The target is an ATP-cone domain-containing protein from Candidatus Woesebacteria: MSGVLQIQKKDGSSQDYDRRKLLTSLIRAQATPEQAMRVATDIETWLVSQNIQVVKSDDIKARIMEDLNKINPDAAHAYEVYKKAVAEAQK

The starting binder is a nanobody: QVQLVETGGGLVQPGGSLRLSCTASGFTESMFMMTWYRQAPGKQRELVAVILLEDDFTNYTDSVRGRFTISRDNTKNMVYLQMNSLKPEDTAVYYCNVGDSVSWGQGTQVTVSS

Structure prediction before any mutation:
């Protein structure tokens, strides 16, 4: 298995990294399926390079934003707005 | 393992319409979204349309928006692409795909020629 299996959320809970959840979020932010798959692959490669079993939700989000801004800035903006709205709803 | 069969292609005049069908068999949880792509000779495969199966959210590449409609039937095993106002630049082999599958069907040829 890769070195990272879990995402630690702000409330201290953990959940498995889920490629399908990432792809769906990117598609809703108007990334193309190819762009979404590229970002997911880059994220997975990055997670392996970190050699960790747990990643903070904010750290993975920042990396997603970095990758997405390079290929689809409009989608990156929509993704950020969506994720901020979800985070505010969970407070 | 998902297997994909595309049908419905053919030769049409500019301004014509076609309806493509995609049958997916071997259902898995990877069927959370379905996509239509196309590949013209000498070009890379490009997105045409996507539908998310949870709530039927759809999106399209700009060149087909307003002319093509992706849809699915109630069984969630078939996806359609209604193509209206066809143009010569729509000439391509059309492929469907599911989720992030790396498996492709043979595709169906659409040729728009006057």
């Amino acid at each position: 298995m890769s070195g990272v299996l879990q995402i630690q959320k702000k409330d201290g809970s953990s959940q498995d990294y889920d490629r399908r959840k990432l792809l769906t979020s990117l598609i809703r932010a108007q990334a193309t399926p190819e762009q979404a798959m590229r970002v997911a692959t880059d994220i997975e490669t990055w997670l392996v390079s970190q050699n960790i079993q747990v990643v903070k939700s904010d750290d993975i989000k920042a990396r997603i934003m970095e990758d997405l801004n390079k290929i689809n800035p409009d989608a990156a903006h929509a993704y950020e707005v969506y994720k901020k709205a979800v985070a505010e709803a969970q407070k | 393992q998902v297997q994909l069969v595309e049908t419905g292609g053919g030769l049409v005049q500019p301004g014509g319409s076609l309806r493509l069908s995609c049958t997916a068999s071997g259902f898995t949880e990877s069927m959370f979204m379905m996509t239509w792509y196309r590949q013209a000779p000498g070009k890379q495969r490009e997105l045409v349309a996507v539908i998310l199966l949870e709530d039927d959210f759809t999106n399209y590449t700009d060149s087909v928006r307003g002319r093509f409609t992706i849809s699915r039937d109630n069984t969630k095993n078939m996806v359609y692409l209604q193509m209206n106002s066809l143009k010569p630049e729509d000439t391509a082999v059309y492929y469907c795909n599911v989720g992030d599958s790396v498996s492709w069907g043979q595709g169906t040829q659409v040729t728009v020629s006057s």

The site is largely helical. The target offers a nonpolar patch, made of Leu23, Ile27, Pro33 and Met37, alongside the charged Arg19, Arg20, Arg28 and Glu34, the polar Thr24, and a loop from Gln30 to Thr32. At the start, the nanobody pairs Glu29 with target Arg20, Asp100 with Arg19, and both Glu54 and Asp55 with Arg28, while its Val50, Leu52 and Phe57 gather around target Ile27.

Residues are numbered sequentially along each chain, not by an antibody scheme. Each variant is built on, and compared with, the best design so far, called the incumbent. All structures and outcomes are model predictions, and experiments might show otherwise.

Changing aspartate 100 to serine in CDR3 leaves predicted binding about level, and the incumbent stays. Serine gives up the salt bridge to target Arg19 but still lies against Met37, which suggests that this ion pair adds little.

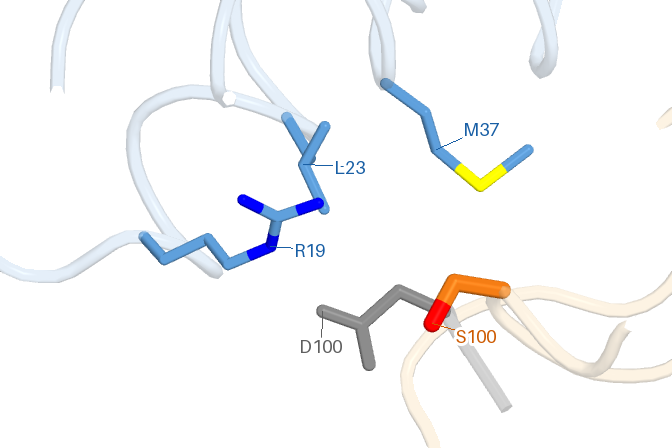
Aspartate 100 (gray) to serine (orange), with target Arg19, Leu23 and Met37 in blue. Only one of the repeated predictions is pictured each time, with dashes for its possible hydrogen bonds; the text counts only contacts that most of the models share.

Aspartate 55 to isoleucine, in CDR2, is expected to give a weaker binder. A hydrocarbon cannot replace the aspartate's salt bridge to target Arg28. That loss is the likely cause, although the variant cannot be placed reliably on the target.

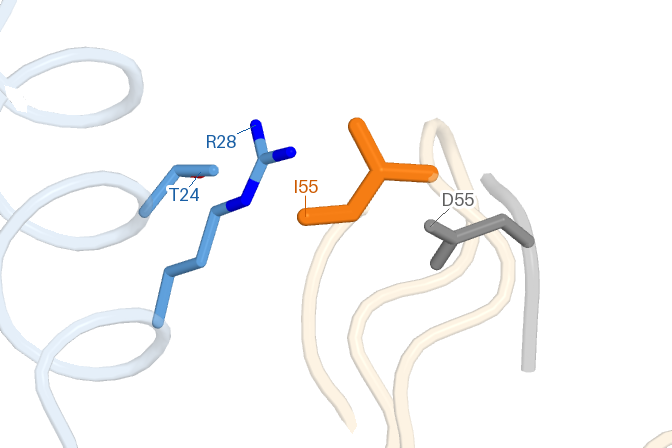
Aspartate 55 to isoleucine, beside target Thr24 and Arg28.

A variant combining leucine 52 to phenylalanine with aspartate 100 to glutamate underperforms in silico. The incumbent's Leu52 rests on target Ile27 and Arg28, and its Asp100 reaches Arg19 and Met37. Both replacements keep the general chemistry and add size, but their contacts are uncertain, and this variant cannot apportion the blame.

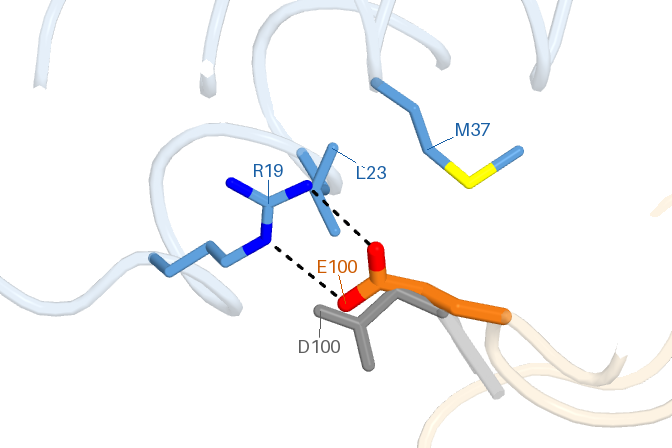
Aspartate 100 to glutamate, near target Arg19, Leu23 and Met37.

Serine 30 to proline together with threonine 35 to isoleucine, both in CDR1, is computed to be unfavorable. The original serine only grazes target Arg20, while the threonine sits against target Pro33. Proline may constrain the loop, or isoleucine may fit poorly; no dependable structure emerges to decide the matter.

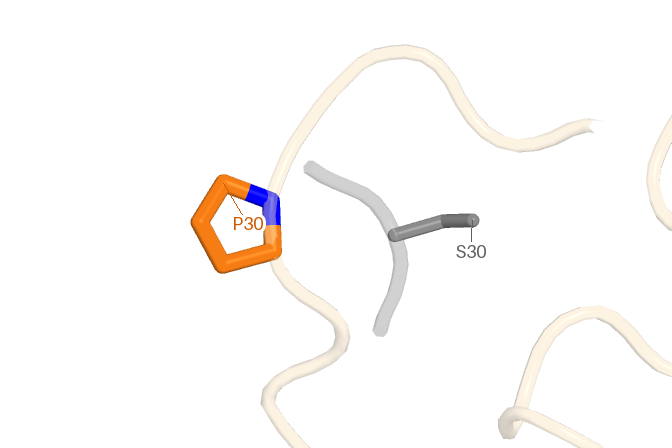
Serine 30 to proline, with the variant laid onto the incumbent's pose and no target residue near enough to draw.

With asparagine 59 to glutamate in CDR2, the modelled interface deteriorates. The asparagine makes only glancing contact with target Gln30, and the glutamate's placement is unresolved, so the contacts do not explain the result.

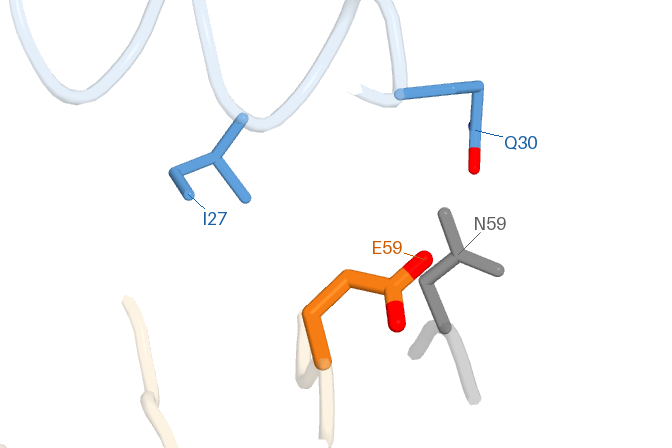
Asparagine 59 to glutamate, near target Ile27 and Gln30.

Leucine 52 to phenylalanine, now alone, is expected to give a much weaker binder. No trustworthy pose results, but a rigid ring plausibly fits badly where leucine meets target Ile27 and Arg28. This substitution could therefore account for the earlier setback in combination with Glu100.

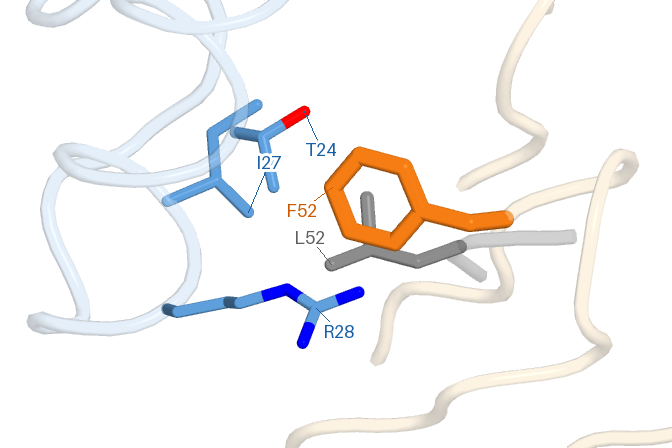
Leucine 52 to phenylalanine, with target Thr24, Ile27 and Arg28.

Threonine 35 to tryptophan outperforms the starting design in silico and gives a new incumbent. Where threonine touches only target Pro33, the indole spreads across Leu23, Ile27, Pro33 and Met37. Binder Met33 also gains contact with target Arg20, while binder Asp100 loses its bridge to Arg19. Covering the nonpolar patch appears to outweigh that ion pair, in keeping with the neutral effect of Ser100.

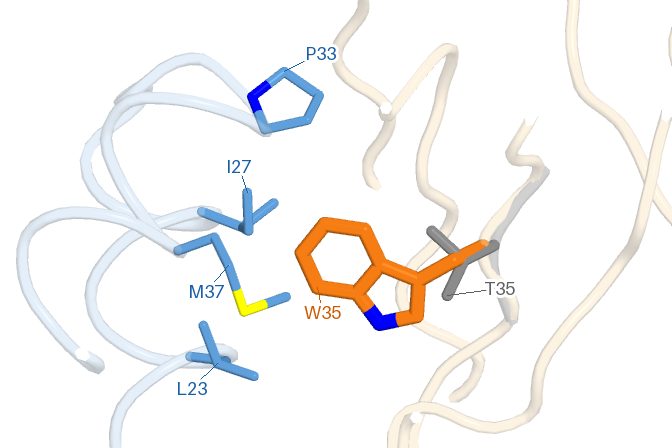
Threonine 35 to tryptophan among target Leu23, Ile27, Pro33 and Met37, with the old binder laid onto the new pose.

On this Trp35 background, aspartate 55 to valine is computed to be strongly unfavorable. The variant has no reliable pose, but valine, like isoleucine before it, removes the charge that pairs with target Arg28. This salt bridge seems to matter much more than the one to Arg19.

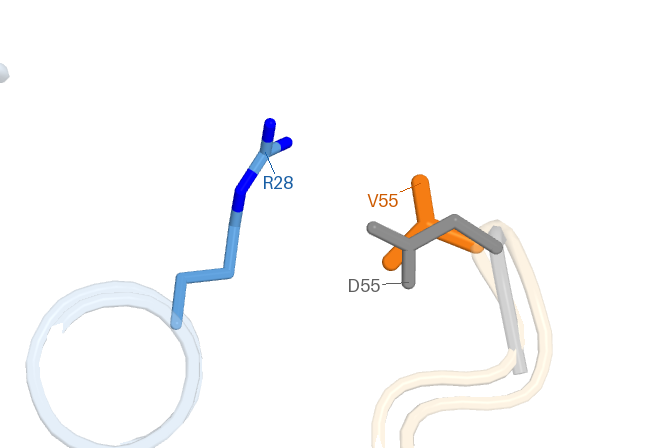
Aspartate 55 to valine, beside target Arg28.

When tryptophan 35 to phenylalanine is joined by glutamate 54 to tyrosine, the modelled interface deteriorates sharply. The smaller ring probably covers less of the target's nonpolar patch, and tyrosine cannot keep the glutamate's salt bridge to target Arg28. Either or both could be responsible, and the new contacts cannot be assigned with confidence.

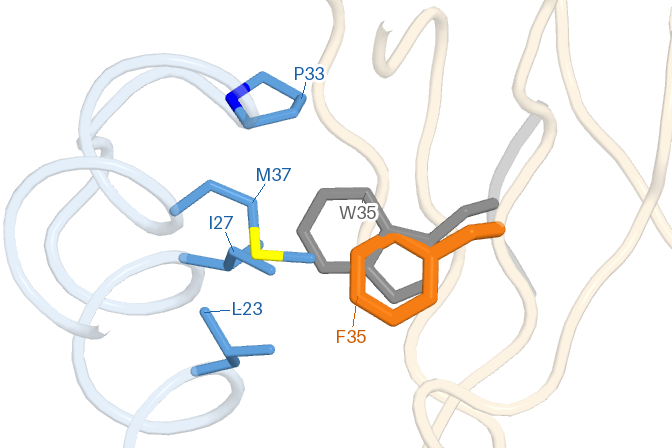
Tryptophan 35 to phenylalanine, with target Leu23, Ile27, Pro33 and Met37.

The variant with phenylalanine 32 to isoleucine and glycine 99 to leucine is expected to be a stronger binder, and both substitutions join Trp35 in the incumbent. In CDR1, Phe32, which by this stage only brushes target Thr24, gives way to an isoleucine lying against Arg20. In CDR3, Gly99 hardly reaches target Arg20, whereas leucine meets Arg19, Arg20, Leu23 and Met37. An arginine's hydrocarbon stem makes a good partner for such aliphatic groups.

Elsewhere, binder Asn59 leaves target Pro33 to settle against Ile27 and hydrogen-bond to its backbone, and Trp35 loses contact with target Leu23. Filling the space beside the former glycine is an attractive explanation, although the two substitutions are not tested separately.

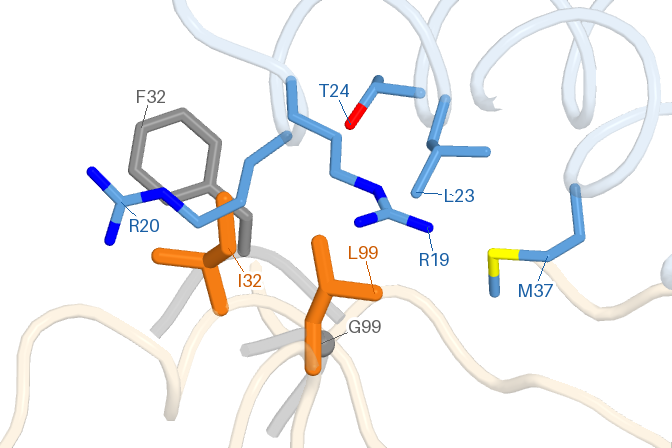
Glycine 99 to leucine and phenylalanine 32 to isoleucine, with target Arg19, Arg20, Leu23, Thr24 and Met37.

Phenylalanine 57 to glutamate, in CDR2, underperforms in silico by a wide margin. The ring's packing against target Ile27 and Arg28 is exchanged for a hydrogen bond to Gln30. Binder Asn59 shifts its backbone bond from target Ile27 to Gln30, and Leu99 parts from target Met37. The added acid forms no bridge to Arg28, and the new contacts apparently cannot repay the lost cover over Ile27.

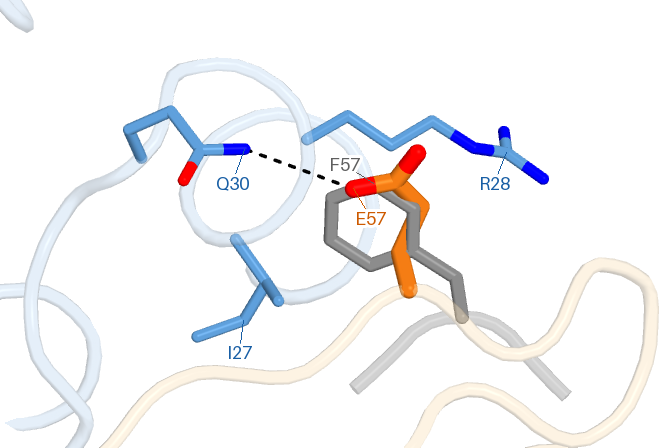
Phenylalanine 57 to glutamate, near target Ile27, Arg28 and Gln30.

Phenylalanine 57 to tyrosine is computed to be unfavorable. The ring still rests on target Ile27 and Arg28, and the only contact lost is between binder Leu99 and target Met37. The hydroxyl may be costly to accommodate, but the local contacts offer no clear explanation.

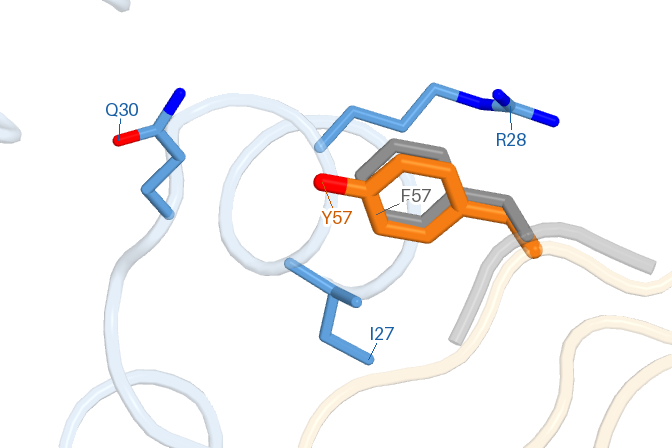
Phenylalanine 57 to tyrosine, near target Ile27, Arg28 and Gln30.

Aspartate 55 to serine, combined with leucine 99 back to glycine, is expected to give a far weaker binder. Serine scarcely reaches target Arg28, and glycine keeps only a faint touch on Arg20. Binder Phe57 and Asn59 both let go of target Ile27, although Trp35 regains Leu23. A salt bridge and a broad packing contact vanish together, so their shares of the loss are unknown.

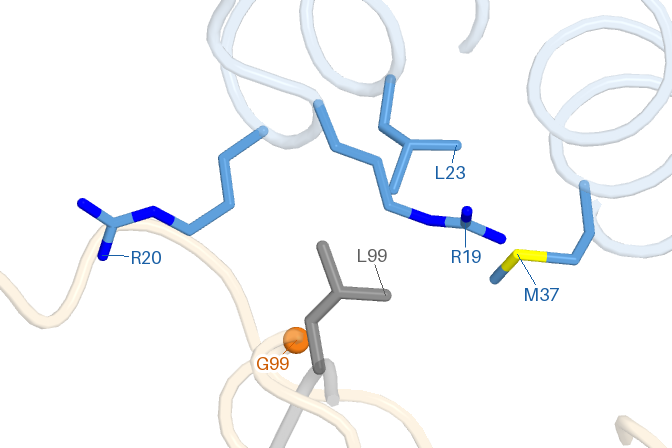
Leucine 99 to glycine, with target Arg19, Arg20, Leu23 and Met37.

Asparagine 59 to alanine with aspartate 100 to glutamine is computed to be roughly neutral, and neither is kept. Alanine forfeits hydrogen bonds to the backbone of target Ile27 and Ala31 but fits against Ile27 and Pro33. Glutamine trades the bridge to target Arg19, present again in the incumbent, for contact with Arg20. These polar interactions seem replaceable, though opposing effects could be cancelling.

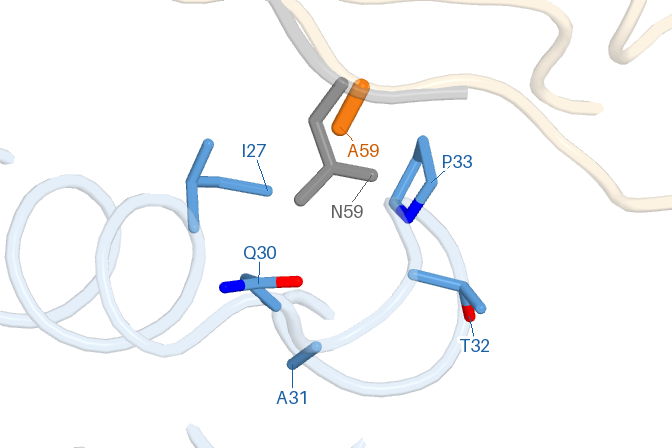
Asparagine 59 to alanine, with target Ile27 and Gln30 through Pro33.

With asparagine 59 to phenylalanine and leucine 99 to methionine, the modelled interface deteriorates. Phenylalanine lies against target Ile27, Gln30 and Ala31 without the backbone hydrogen bonds. Methionine retains target Leu23 and Met37 but misses Arg19 and Arg20. Contacts also shift at binder Met33, Leu47 and Val50, suggesting a wider readjustment that cannot be pinned on either substitution.

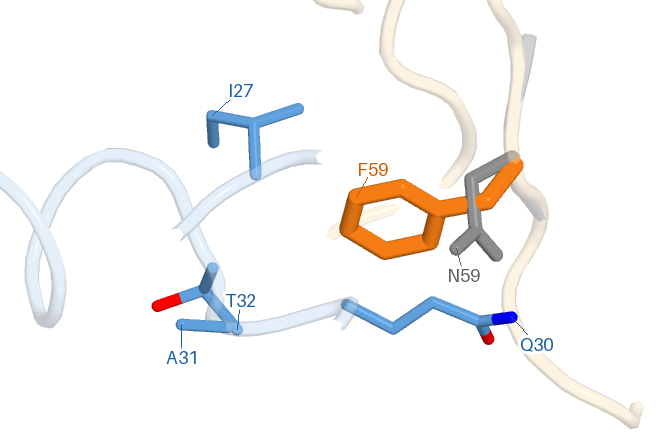
Asparagine 59 to phenylalanine near target Ile27, Gln30, Ala31 and Thr32, with the old binder laid onto the new pose.

Leucine 52 to tryptophan greatly underperforms in silico. The indole keeps contact with target Ile27 and Arg28 and adds packing and a hydrogen bond at Thr24, while binder Leu99 loses target Met37. Taken with the phenylalanine result, this suggests that aromatic bulk here disturbs the overall fit, even when it makes extra local contacts.

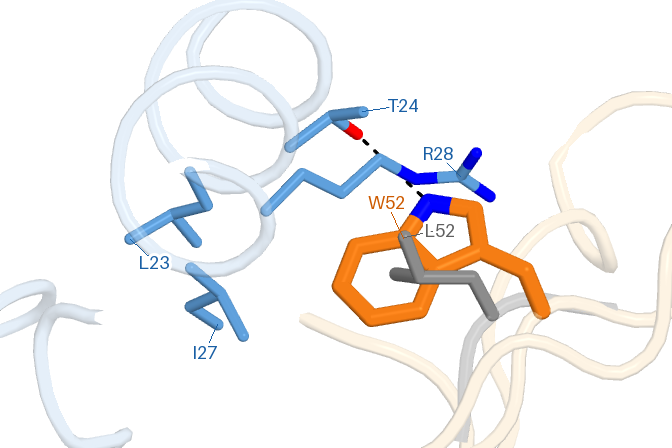
Leucine 52 to tryptophan, with target Leu23, Thr24, Ile27 and Arg28.

The best design carries phenylalanine 32 to isoleucine, threonine 35 to tryptophan and glycine 99 to leucine. It is expected to be a much stronger binder than the starting nanobody, and its interface is predicted with moderate confidence.

Its sequence is: QVQLVETGGGLVQPGGSLRLSCTASGFTESMIMMWWYRQAPGKQRELVAVILLEDDFTNYTDSVRGRFTISRDNTKNMVYLQMNSLKPEDTAVYYCNVLDSVSWGQGTQVTVSS

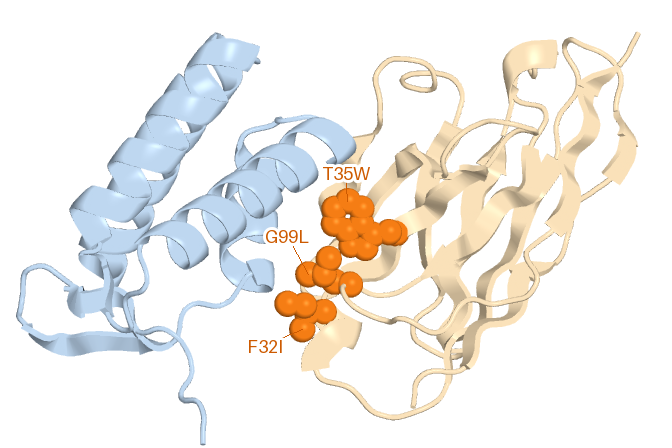
The final complex, with the target pale blue, the binder pale orange and the side chains that differ from the start as orange spheres.

Against this target, the predictions favor broad cover of the nonpolar patch, with a well-placed acid beside it. Binder position 35 is best served by tryptophan over target Ile27, Pro33 and Met37. Leucine at 99, in company with isoleucine at 32, extends the cover to target Leu23, Arg19 and Arg20. In CDR2, the preferred set is leucine at 52 and phenylalanine at 57 against target Ile27 and Arg28, with aspartate at 55 to pair with that arginine.

The binder's charge at 100 appears dispensable, and position 59 accepts alanine, at least alongside Gln100. The predictions discourage removing the acid at 55, putting aromatic rings at 52, adding polarity at 57 and placing glutamate at 59. Added bulk seems to pay where a small residue leaves the target's nonpolar patch uncovered, and to cost where a side chain already fits.